Antibody Fv design against a TonB C-terminal domain-containing protein

An arginine in an exposed loop marked one end of the site, offering both a positive charge and backbone groups for hydrogen bonding. It belonged to the target, a TonB C-terminal domain-containing protein from unclassified Candidatus Rokubacteria, possibly represented here by a single domain. All structures and outcomes below were computed, and none was measured.

Target sequence: MAGTRHTALAAPTPAPAESGAAYGGYLAEVRRRIQEALRYPQAARRRGLSGTVQIEILIEPDGAIGGVTLATSSSHRLLDEAALDTVRRLAPTPFPADLIRRPLRVKLPVVFELR

Starting Fv: VH: EVQLQESGPSLVKPSQTLSLTCSVTGDSITSQYWSWIRKFPGNKLEYMGYINLGGNTYYHPSLKSRISITRDTSKNQHYLQLSSVTTEDTATYYCANRRGEYWGEGTLVTVSA VL: DIVLTQSPATLSVTPGDSVSLSCRASQSIDGALHWYQQKSHESPRLLIKYATERLSGIPSRFSGSGSGTDFTLSINSVETEDFGMYFCQQKLDSISTFGGGTKLEIK

This is the structural model for those sequences.
Amino acid sequence: MAGTRHTALAAPTPAPAESGAAYGGYLAEVRRRIQEALRYPQAARRRGLSGTVQIEILIEPDGAIGGVTLATSSSHRLLDEAALDTVRRLAPTPFPADLIRRPLRVKLPVVFELR
Amino acid sequence: EVQLQESGPSLVKPSQTLSLTCSVTGDSITSQYWSWIRKFPGNKLEYMGYINLGGNTYYHPSLKSRISITRDTSKNQHYLQLSSVTTEDTATYYCANRRGEYWGEGTLVTVSA
Amino acid sequence: DIVLTQSPATLSVTPGDSVSLSCRASQSIDGALHWYQQKSHESPRLLIKYATERLSGIPSRFSGSGSGTDFTLSINSVETEDFGMYFCQQKLDSISTFGGGTKLEIK
Repeated sequence: MAGTRHTALAAPTPAPAESGAAYGGYLAEVRRRIQEALRYPQAARRRGLSGTVQIEILIEPDGAIGGVTLATSSSHRLLDEAALDTVRRLAPTPFPADLIRRPLRVKLPVVFELR
Repeated sequence: EVQLQESGPSLVKPSQTLSLTCSVTGDSITSQYWSWIRKFPGNKLEYMGYINLGGNTYYHPSLKSRISITRDTSKNQHYLQLSSVTTEDTATYYCANRRGEYWGEGTLVTVSA
Repeated sequence: DIVLTQSPATLSVTPGDSVSLSCRASQSIDGALHWYQQKSHESPRLLIKYATERLSGIPSRFSGSGSGTDFTLSINSVETEDFGMYFCQQKLDSISTFGGGTKLEIK
């Protein structure tokens, strides 16, 4: 648990939030960046393939993706590989100042929809 | 088991480009972030930069104009190039995974006229 | 830039002594701090990640504590193999920084 910065006589500064529920907004932004960077494989589009890939990612304190694995397949290898490759190239998403910056291991959906 | 080994010249003249190779065995170089770190005389460590899982690179701001980190996935190697070197670039150069779990043996590079 | 200040620069001890090595960050890094050991003519060896998590295979006499700006590496009952340099590294910035090191030497 990250604590307060000082034991000195200065007025206390609220500790950054550290509960799992507090990370919801941050993780929504990470997912948004993944979806925004996602490219539909042409072969999958031509075959009409769609679905959701569940990925498990490790996010490091600087916001970088330290690792990514397939948690649940979309049942289509082309979609699974596209999701994993997108995440592997992702730039760090910095934590907002009101959260404790710590390693997070989370599962996120990556959605492929045809329109 | 993952092993890393640096290779390249031990002596480089000022104004030349320093080129080092990191050879990786025991894992694919596309499965991890790979870093270059150097240790100056006097035991000061400097993190030079890294290459991410997808091949994107990130560099120390003071080196950004002179540094290039690249990889060749077919040879399972990643590379450091540092251009326009001076005697202040004399150091032991290490490759490592970004998490710091695996380090090469290090190679001393001396920059001297 | 996040500056890490390690103290003392040199620590002379007899095997069997217990010691504490300090690393202070110029701003809060929460728990994003790693500790390394580097013996003469060897590469760095990661001991502690994220301030407190000892890696598998690291002897239990090594422990890490602290958060925010003040961090400590403790070695209970120093053994002859423990002499060498100790470095802290912050992992909060994408391009990290290291402390200046503490040399642990035989008295």

Numbering runs sequentially along each chain, without an antibody scheme. Binder residues are labelled heavy or light, and all others are the target's. In the starting model, the light chain met Arg101 and Pro61, while the heavy chain reached Glu60, Asp62, Ile65, Gly66, Arg88, Arg89 and Pro92. Each variant was made from the current lead, initially this design, and compared with it.

1. Heavy N56Q lengthened an amide that hydrogen-bonded to the Arg89 backbone. Light D30F replaced an aspartate that touched Ile100 and engaged both the charge and backbone of Arg101. The variant ranked far lower and was dropped. No reliable pose emerged; either mutation could have disrupted a polar anchor.

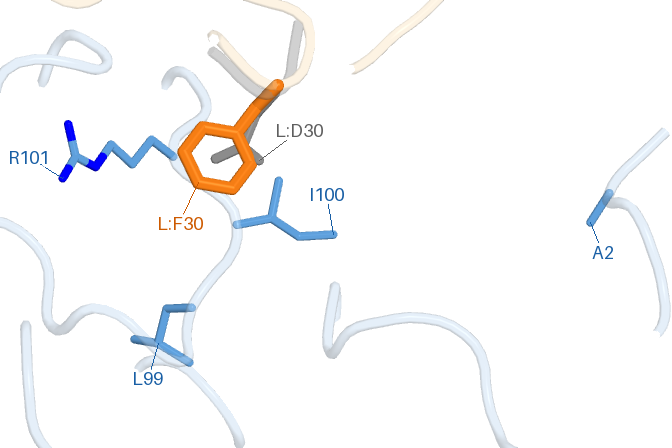
Light D30F near target Leu99, Ile100 and Arg101, with the old side chain gray, the new one orange and target residues blue. Only one of the repeated predictions is pictured each time, with dashes for its possible hydrogen bonds; the text follows the consensus of the predictions, so the two can differ.

2. Heavy L53Y altered a leucine resting against Arg88, and light L92D one touching Pro61 and Arg101. The pair was predicted to impair binding severely and was discarded. The model could not place the Fv with confidence. A bulky ring or a charge beside proline may have fitted poorly.

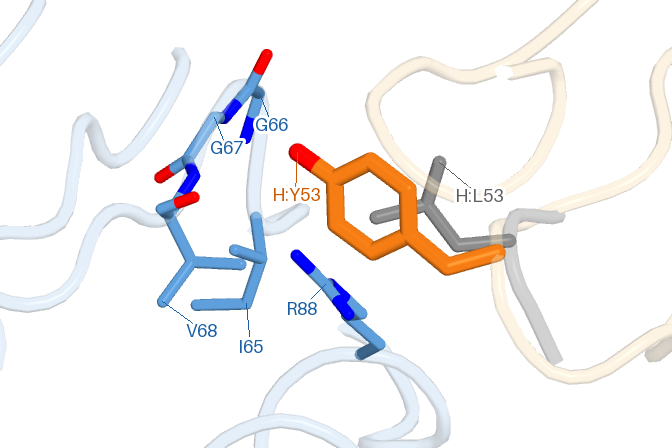
Heavy L53Y with target Ile65, Gly66, Gly67, Val68 and Arg88.

3. Heavy L53M changed the same Arg88 contact, while heavy R98N removed salt bridges to Glu60 and Asp62. This variant came out ahead in the prediction and became the current lead. In a shifted pose, heavy Met53 reached Ile65, Gly67 and Val68 as well as Arg88, heavy Asn98 made no lasting contact, and light Tyr50 gained a hydrogen bond to Glu60. Flexible methionine plausibly suited this largely nonpolar patch, though neither mutation was tested alone.

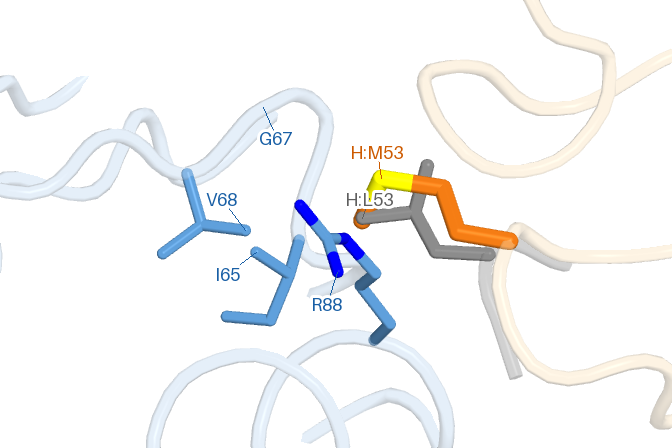
Heavy L53M with target Ile65, Gly67, Val68 and Arg88, the old binder laid onto the new pose.

4. Heavy Y50L replaced a tyrosine that grazed Pro92, and heavy R99T an arginine hydrogen-bonded to the Gly66 backbone. By the model, the variant was much less likely to bind, and the lead stood. Its pose was uncertain, perhaps because threonine lacked arginine's reach.

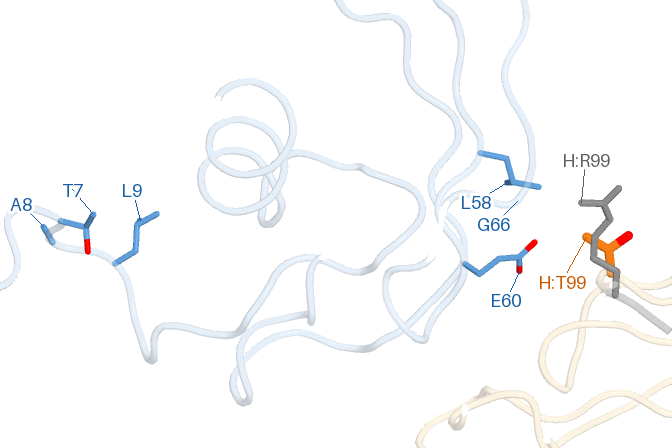
Heavy R99T near target Leu58, Glu60 and Gly66.

5. Light D30N neutralized the aspartate paired with Arg101, and light E53Q a glutamate without a stable target contact. Together they were expected to hurt badly and were not kept. No dependable pose was found. Losing negative charge may have weakened attraction to this arginine-rich target.

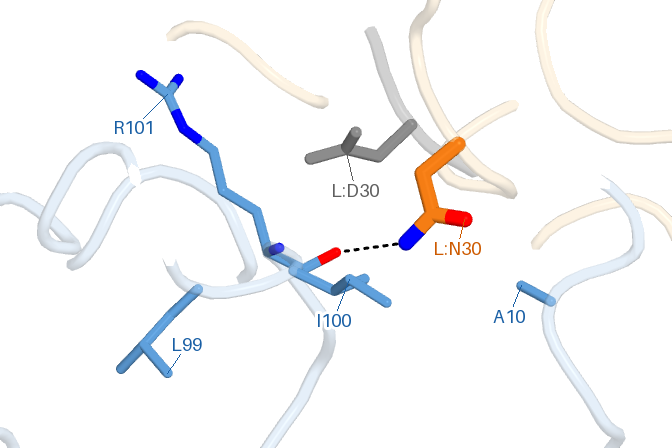
Light D30N near target Leu99, Ile100 and Arg101.

6. Heavy Y58D and light L92D put aspartates in place of side chains lying against Pro92 and against Pro61 and Arg101, respectively. The variant fell far behind in the prediction and was set aside. Its placement was unresolved. Carboxylates are costly to bury against proline rings, which may explain the result.

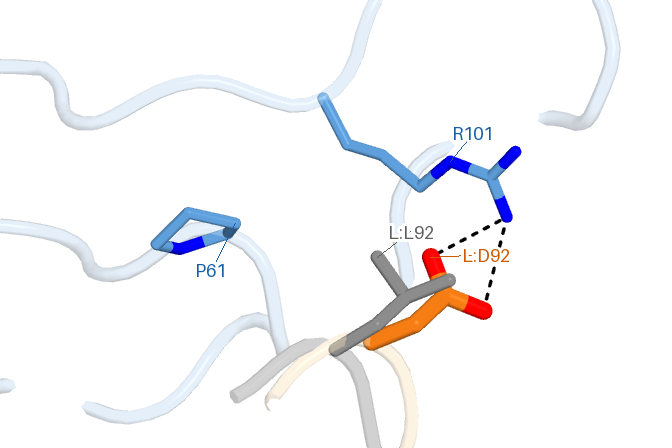
Light L92D with target Pro61 and Arg101.

7. Heavy R99H alone replaced the arginine bonded to the Gly66 backbone. It ranked much lower, so arginine stayed. Histidine kept that bond and added one to Glu60, but the pose moved and heavy Tyr33 lost Ala64 and Ile65. The shorter side chain may have bonded only by pulling the Fv into a poorer fit.

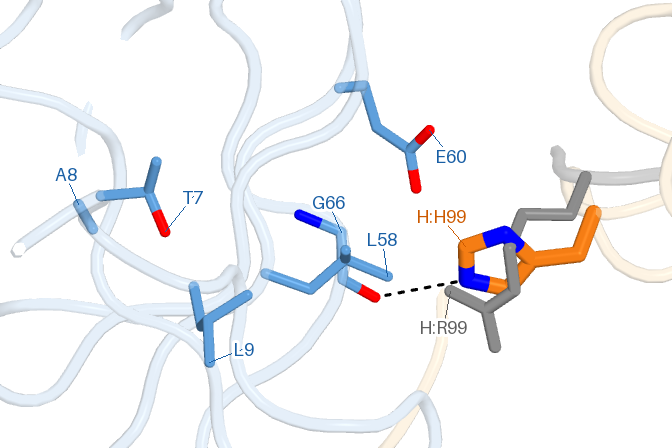
Heavy R99H near target Leu58, Glu60 and Gly66.

8. Heavy Y58L changed the tyrosine against Pro92, and light L92Y the leucine against Pro61 and Arg101. The pair was predicted to improve binding and was carried forward. Heavy Leu58 had no persistent contact, while light Tyr92 lay against Arg101 and hydrogen-bonded to it through its own backbone. As the pose shifted, heavy Arg99 traded its Gly66 hydrogen bond for a Glu60 salt bridge. Heavy Asn56 lost its bond to Arg89, and light Asp30 its salt bridge. Aromatic rings pair well with arginine, but the credit could not be divided between the mutations.

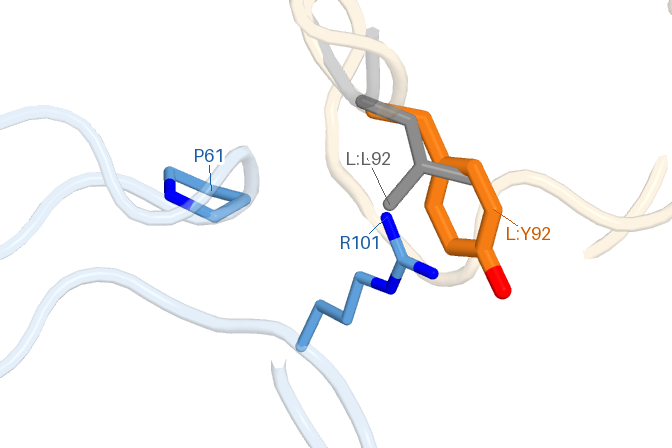
Light L92Y with target Pro61 and Arg101.

9. Heavy Y33P removed a tyrosine that touched Ala64 and Ile65 and hydrogen-bonded to the Ile65 backbone. The variant ranked higher and took over as the current lead. Proline sat against Gly66 in an adjusted pose, heavy Asn52 gained bonds to the Arg89 and Leu90 backbone, and heavy Asn56 recovered Arg89. The compact, rigid residue probably let the neighbouring loop settle closer.

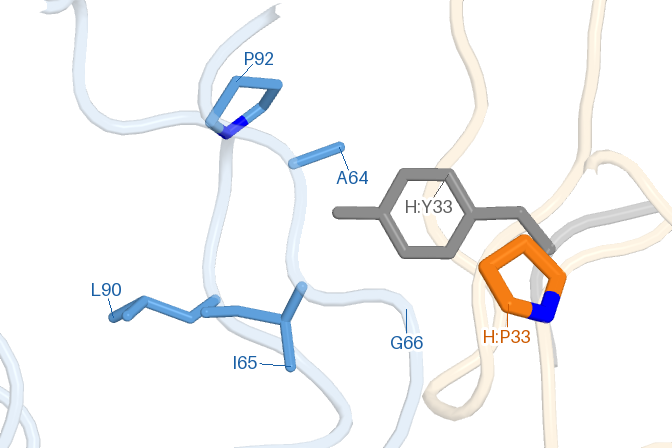
Heavy Y33P with target Ala64, Ile65, Gly66, Leu90 and Pro92.

10. Heavy Y50V shrank a tyrosine that only brushed Ala64 and Pro92. Predicted binding was essentially unchanged, and the lead was retained. Valine made no consistent contact, suggesting that the ring contributed little.

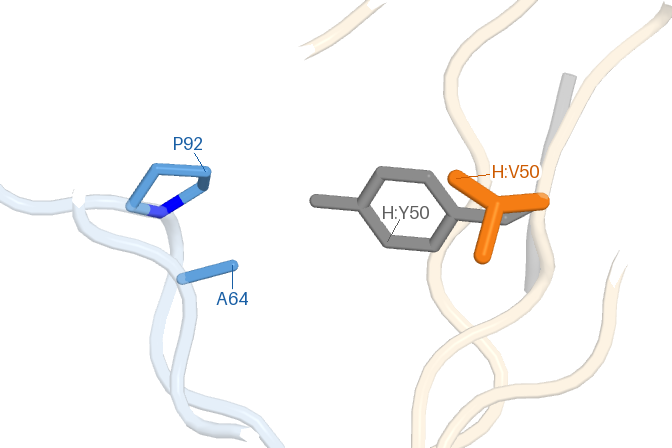
Heavy Y50V with target Ala64 and Pro92.

11. Heavy N52M replaced the asparagine bonded to the backbone of Arg88, Arg89 and Leu90. It was expected to hurt greatly and was rejected. Methionine touched Pro92 instead, the pose shifted, and heavy Asn56 lost Arg89. A new bond from light Ser94 to Asp62 apparently could not replace the amide's network.

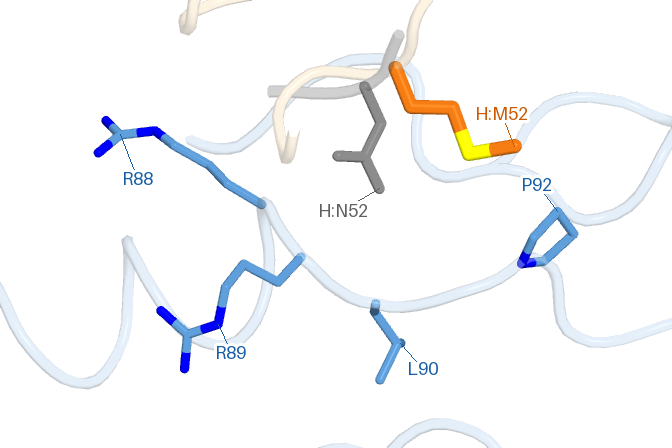
Heavy N52M with target Arg88, Arg89, Leu90 and Pro92.

12. Heavy N52Y changed that same asparagine, and light Y92E the tyrosine against Arg101. The variant came out far behind in the prediction, leaving the lead in place. No credible pose formed. Losing the amide's backbone bonds may have been enough, though the glutamate could have contributed.

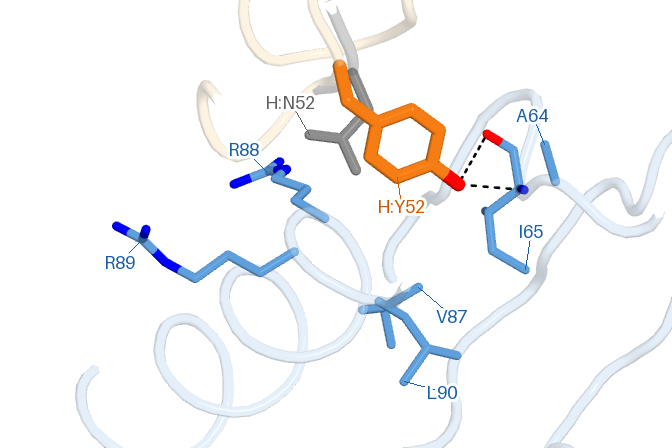
Heavy N52Y near target Ile65, Val87, Arg88, Arg89 and Leu90.

13. Heavy P33V replaced the proline against Gly66. Light Y50W replaced a tyrosine that contacted Pro61 and Pro103 and hydrogen-bonded to Glu60. The model made this pair far less likely to bind, and it was dropped. Valine only skimmed Ile65 and Gly66, tryptophan kept the prolines but lost the hydrogen bond, and heavy Arg99 no longer lay against Glu60. Either the missing hydroxyl or looser heavy-chain packing could have been responsible.

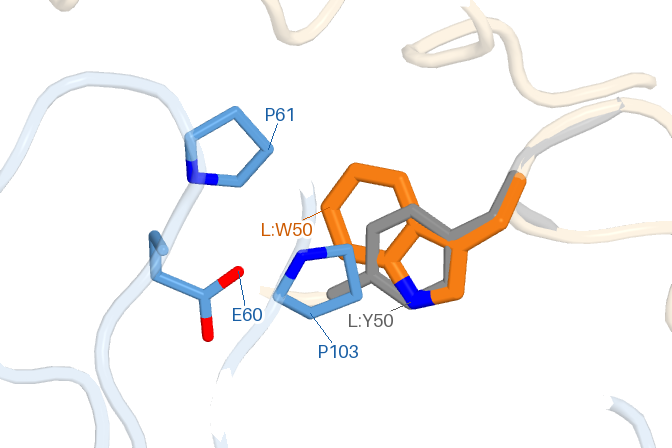
Light Y50W with target Glu60, Pro61 and Pro103, the old binder laid onto the new pose.

14. Heavy Y50E changed the tyrosine at the fringe of Ala64 and Pro92, and light Y92T the one against Arg101. The variant ranked lower and was not adopted. Glutamate landed near Asp62, where like charges probably repelled, and threonine touched Arg101 without the backbone bond. In the altered pose, light Asp30 regained its salt bridge, but heavy Arg99 lost its packing with Leu58 and Glu60.

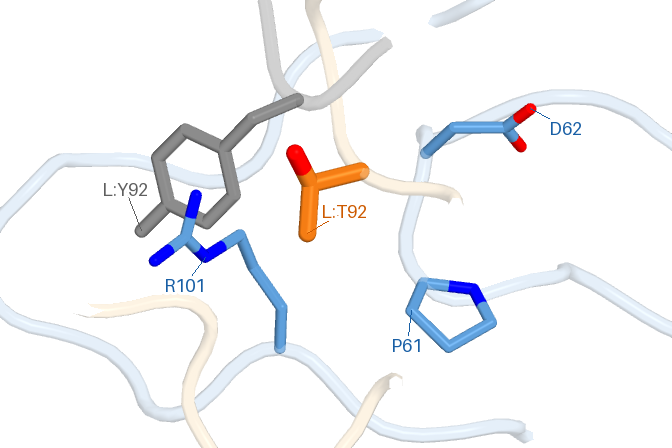
Light Y92T with target Pro61, Asp62 and Arg101.

15. Heavy S31N enlarged a serine in slight contact with Gly66 and Gly67. It ranked about level, so serine remained. Asparagine also grazed Arg88, apparently too lightly to matter.

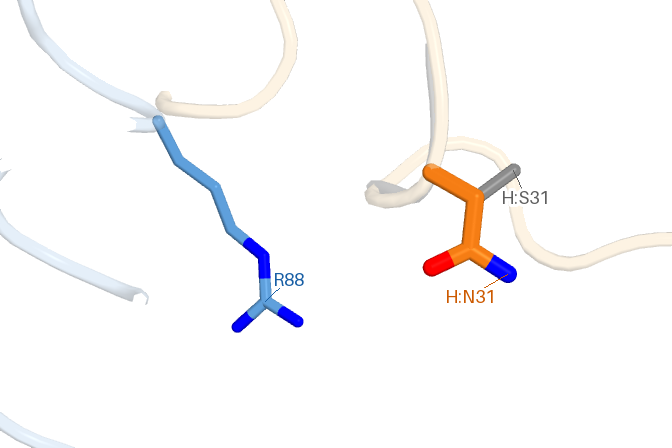
Heavy S31N with target Arg88.

16. Heavy S31T altered that peripheral serine, and heavy N52I the asparagine bonded to the Arg88–Leu90 backbone. The pair was predicted to impair binding sharply and was discarded. Threonine made the same faint contacts as serine, whereas isoleucine hardly reached Arg88 and heavy Asn56 lost Arg89. The missing amide was the likelier cause.

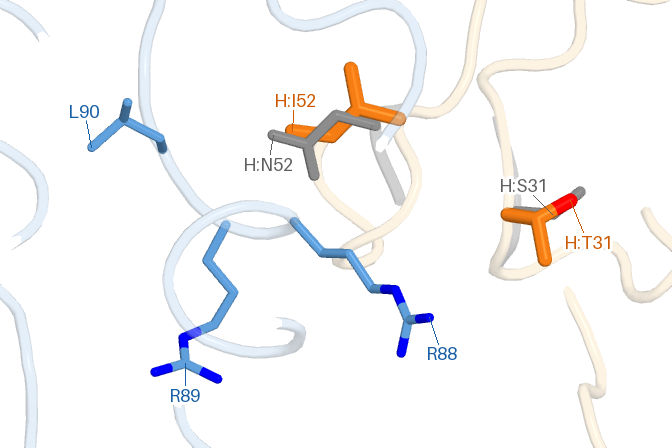
Heavy N52I and S31T with target Arg88, Arg89 and Leu90.

Variant 9 was the best overall, carrying heavy Y33P, L53M, Y58L and R98N and light L92Y. It ranked far higher than the start, with a confidently predicted interface.

Final Fv: VH: EVQLQESGPSLVKPSQTLSLTCSVTGDSITSQPWSWIRKFPGNKLEYMGYINMGGNTLYHPSLKSRISITRDTSKNQHYLQLSSVTTEDTATYYCANNRGEYWGEGTLVTVSA VL: DIVLTQSPATLSVTPGDSVSLSCRASQSIDGALHWYQQKSHESPRLLIKYATERLSGIPSRFSGSGSGTDFTLSINSVETEDFGMYFCQQKYDSISTFGGGTKLEIK

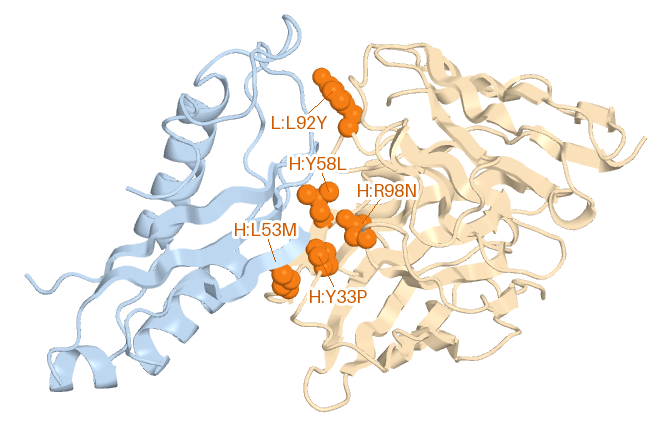
The whole final complex, with the target pale blue, the binder pale orange and side chains differing from the start as orange spheres.

On the heavy chain, the predictions favored small amides at 52 and 56 facing the Arg88–Leu90 backbone, with Gly54 bonding backbone to backbone with Arg88. They also favored flexible, nonpolar Met53 across Ile65–Val68, compact Pro33 against Gly66, and long Arg99 spanning Leu58, Glu60 and Gly66. On the light chain, they favored Tyr50 at Glu60, Pro61 and Pro103, Ala32 against Pro61, and Asp30, Tyr92 and Asp93 around Arg101, the last supplying the final salt bridge. Several of these preferences rested on paired mutations or modelled contacts alone. Heavy 31 and 50 tolerated the neutral replacements tested singly. The predictions argued against nonpolar or aromatic residues at heavy 52 and shorter ones at heavy 99 and, less certainly, against removing the acid at light 30 or adding one at light 92 or near Asp62.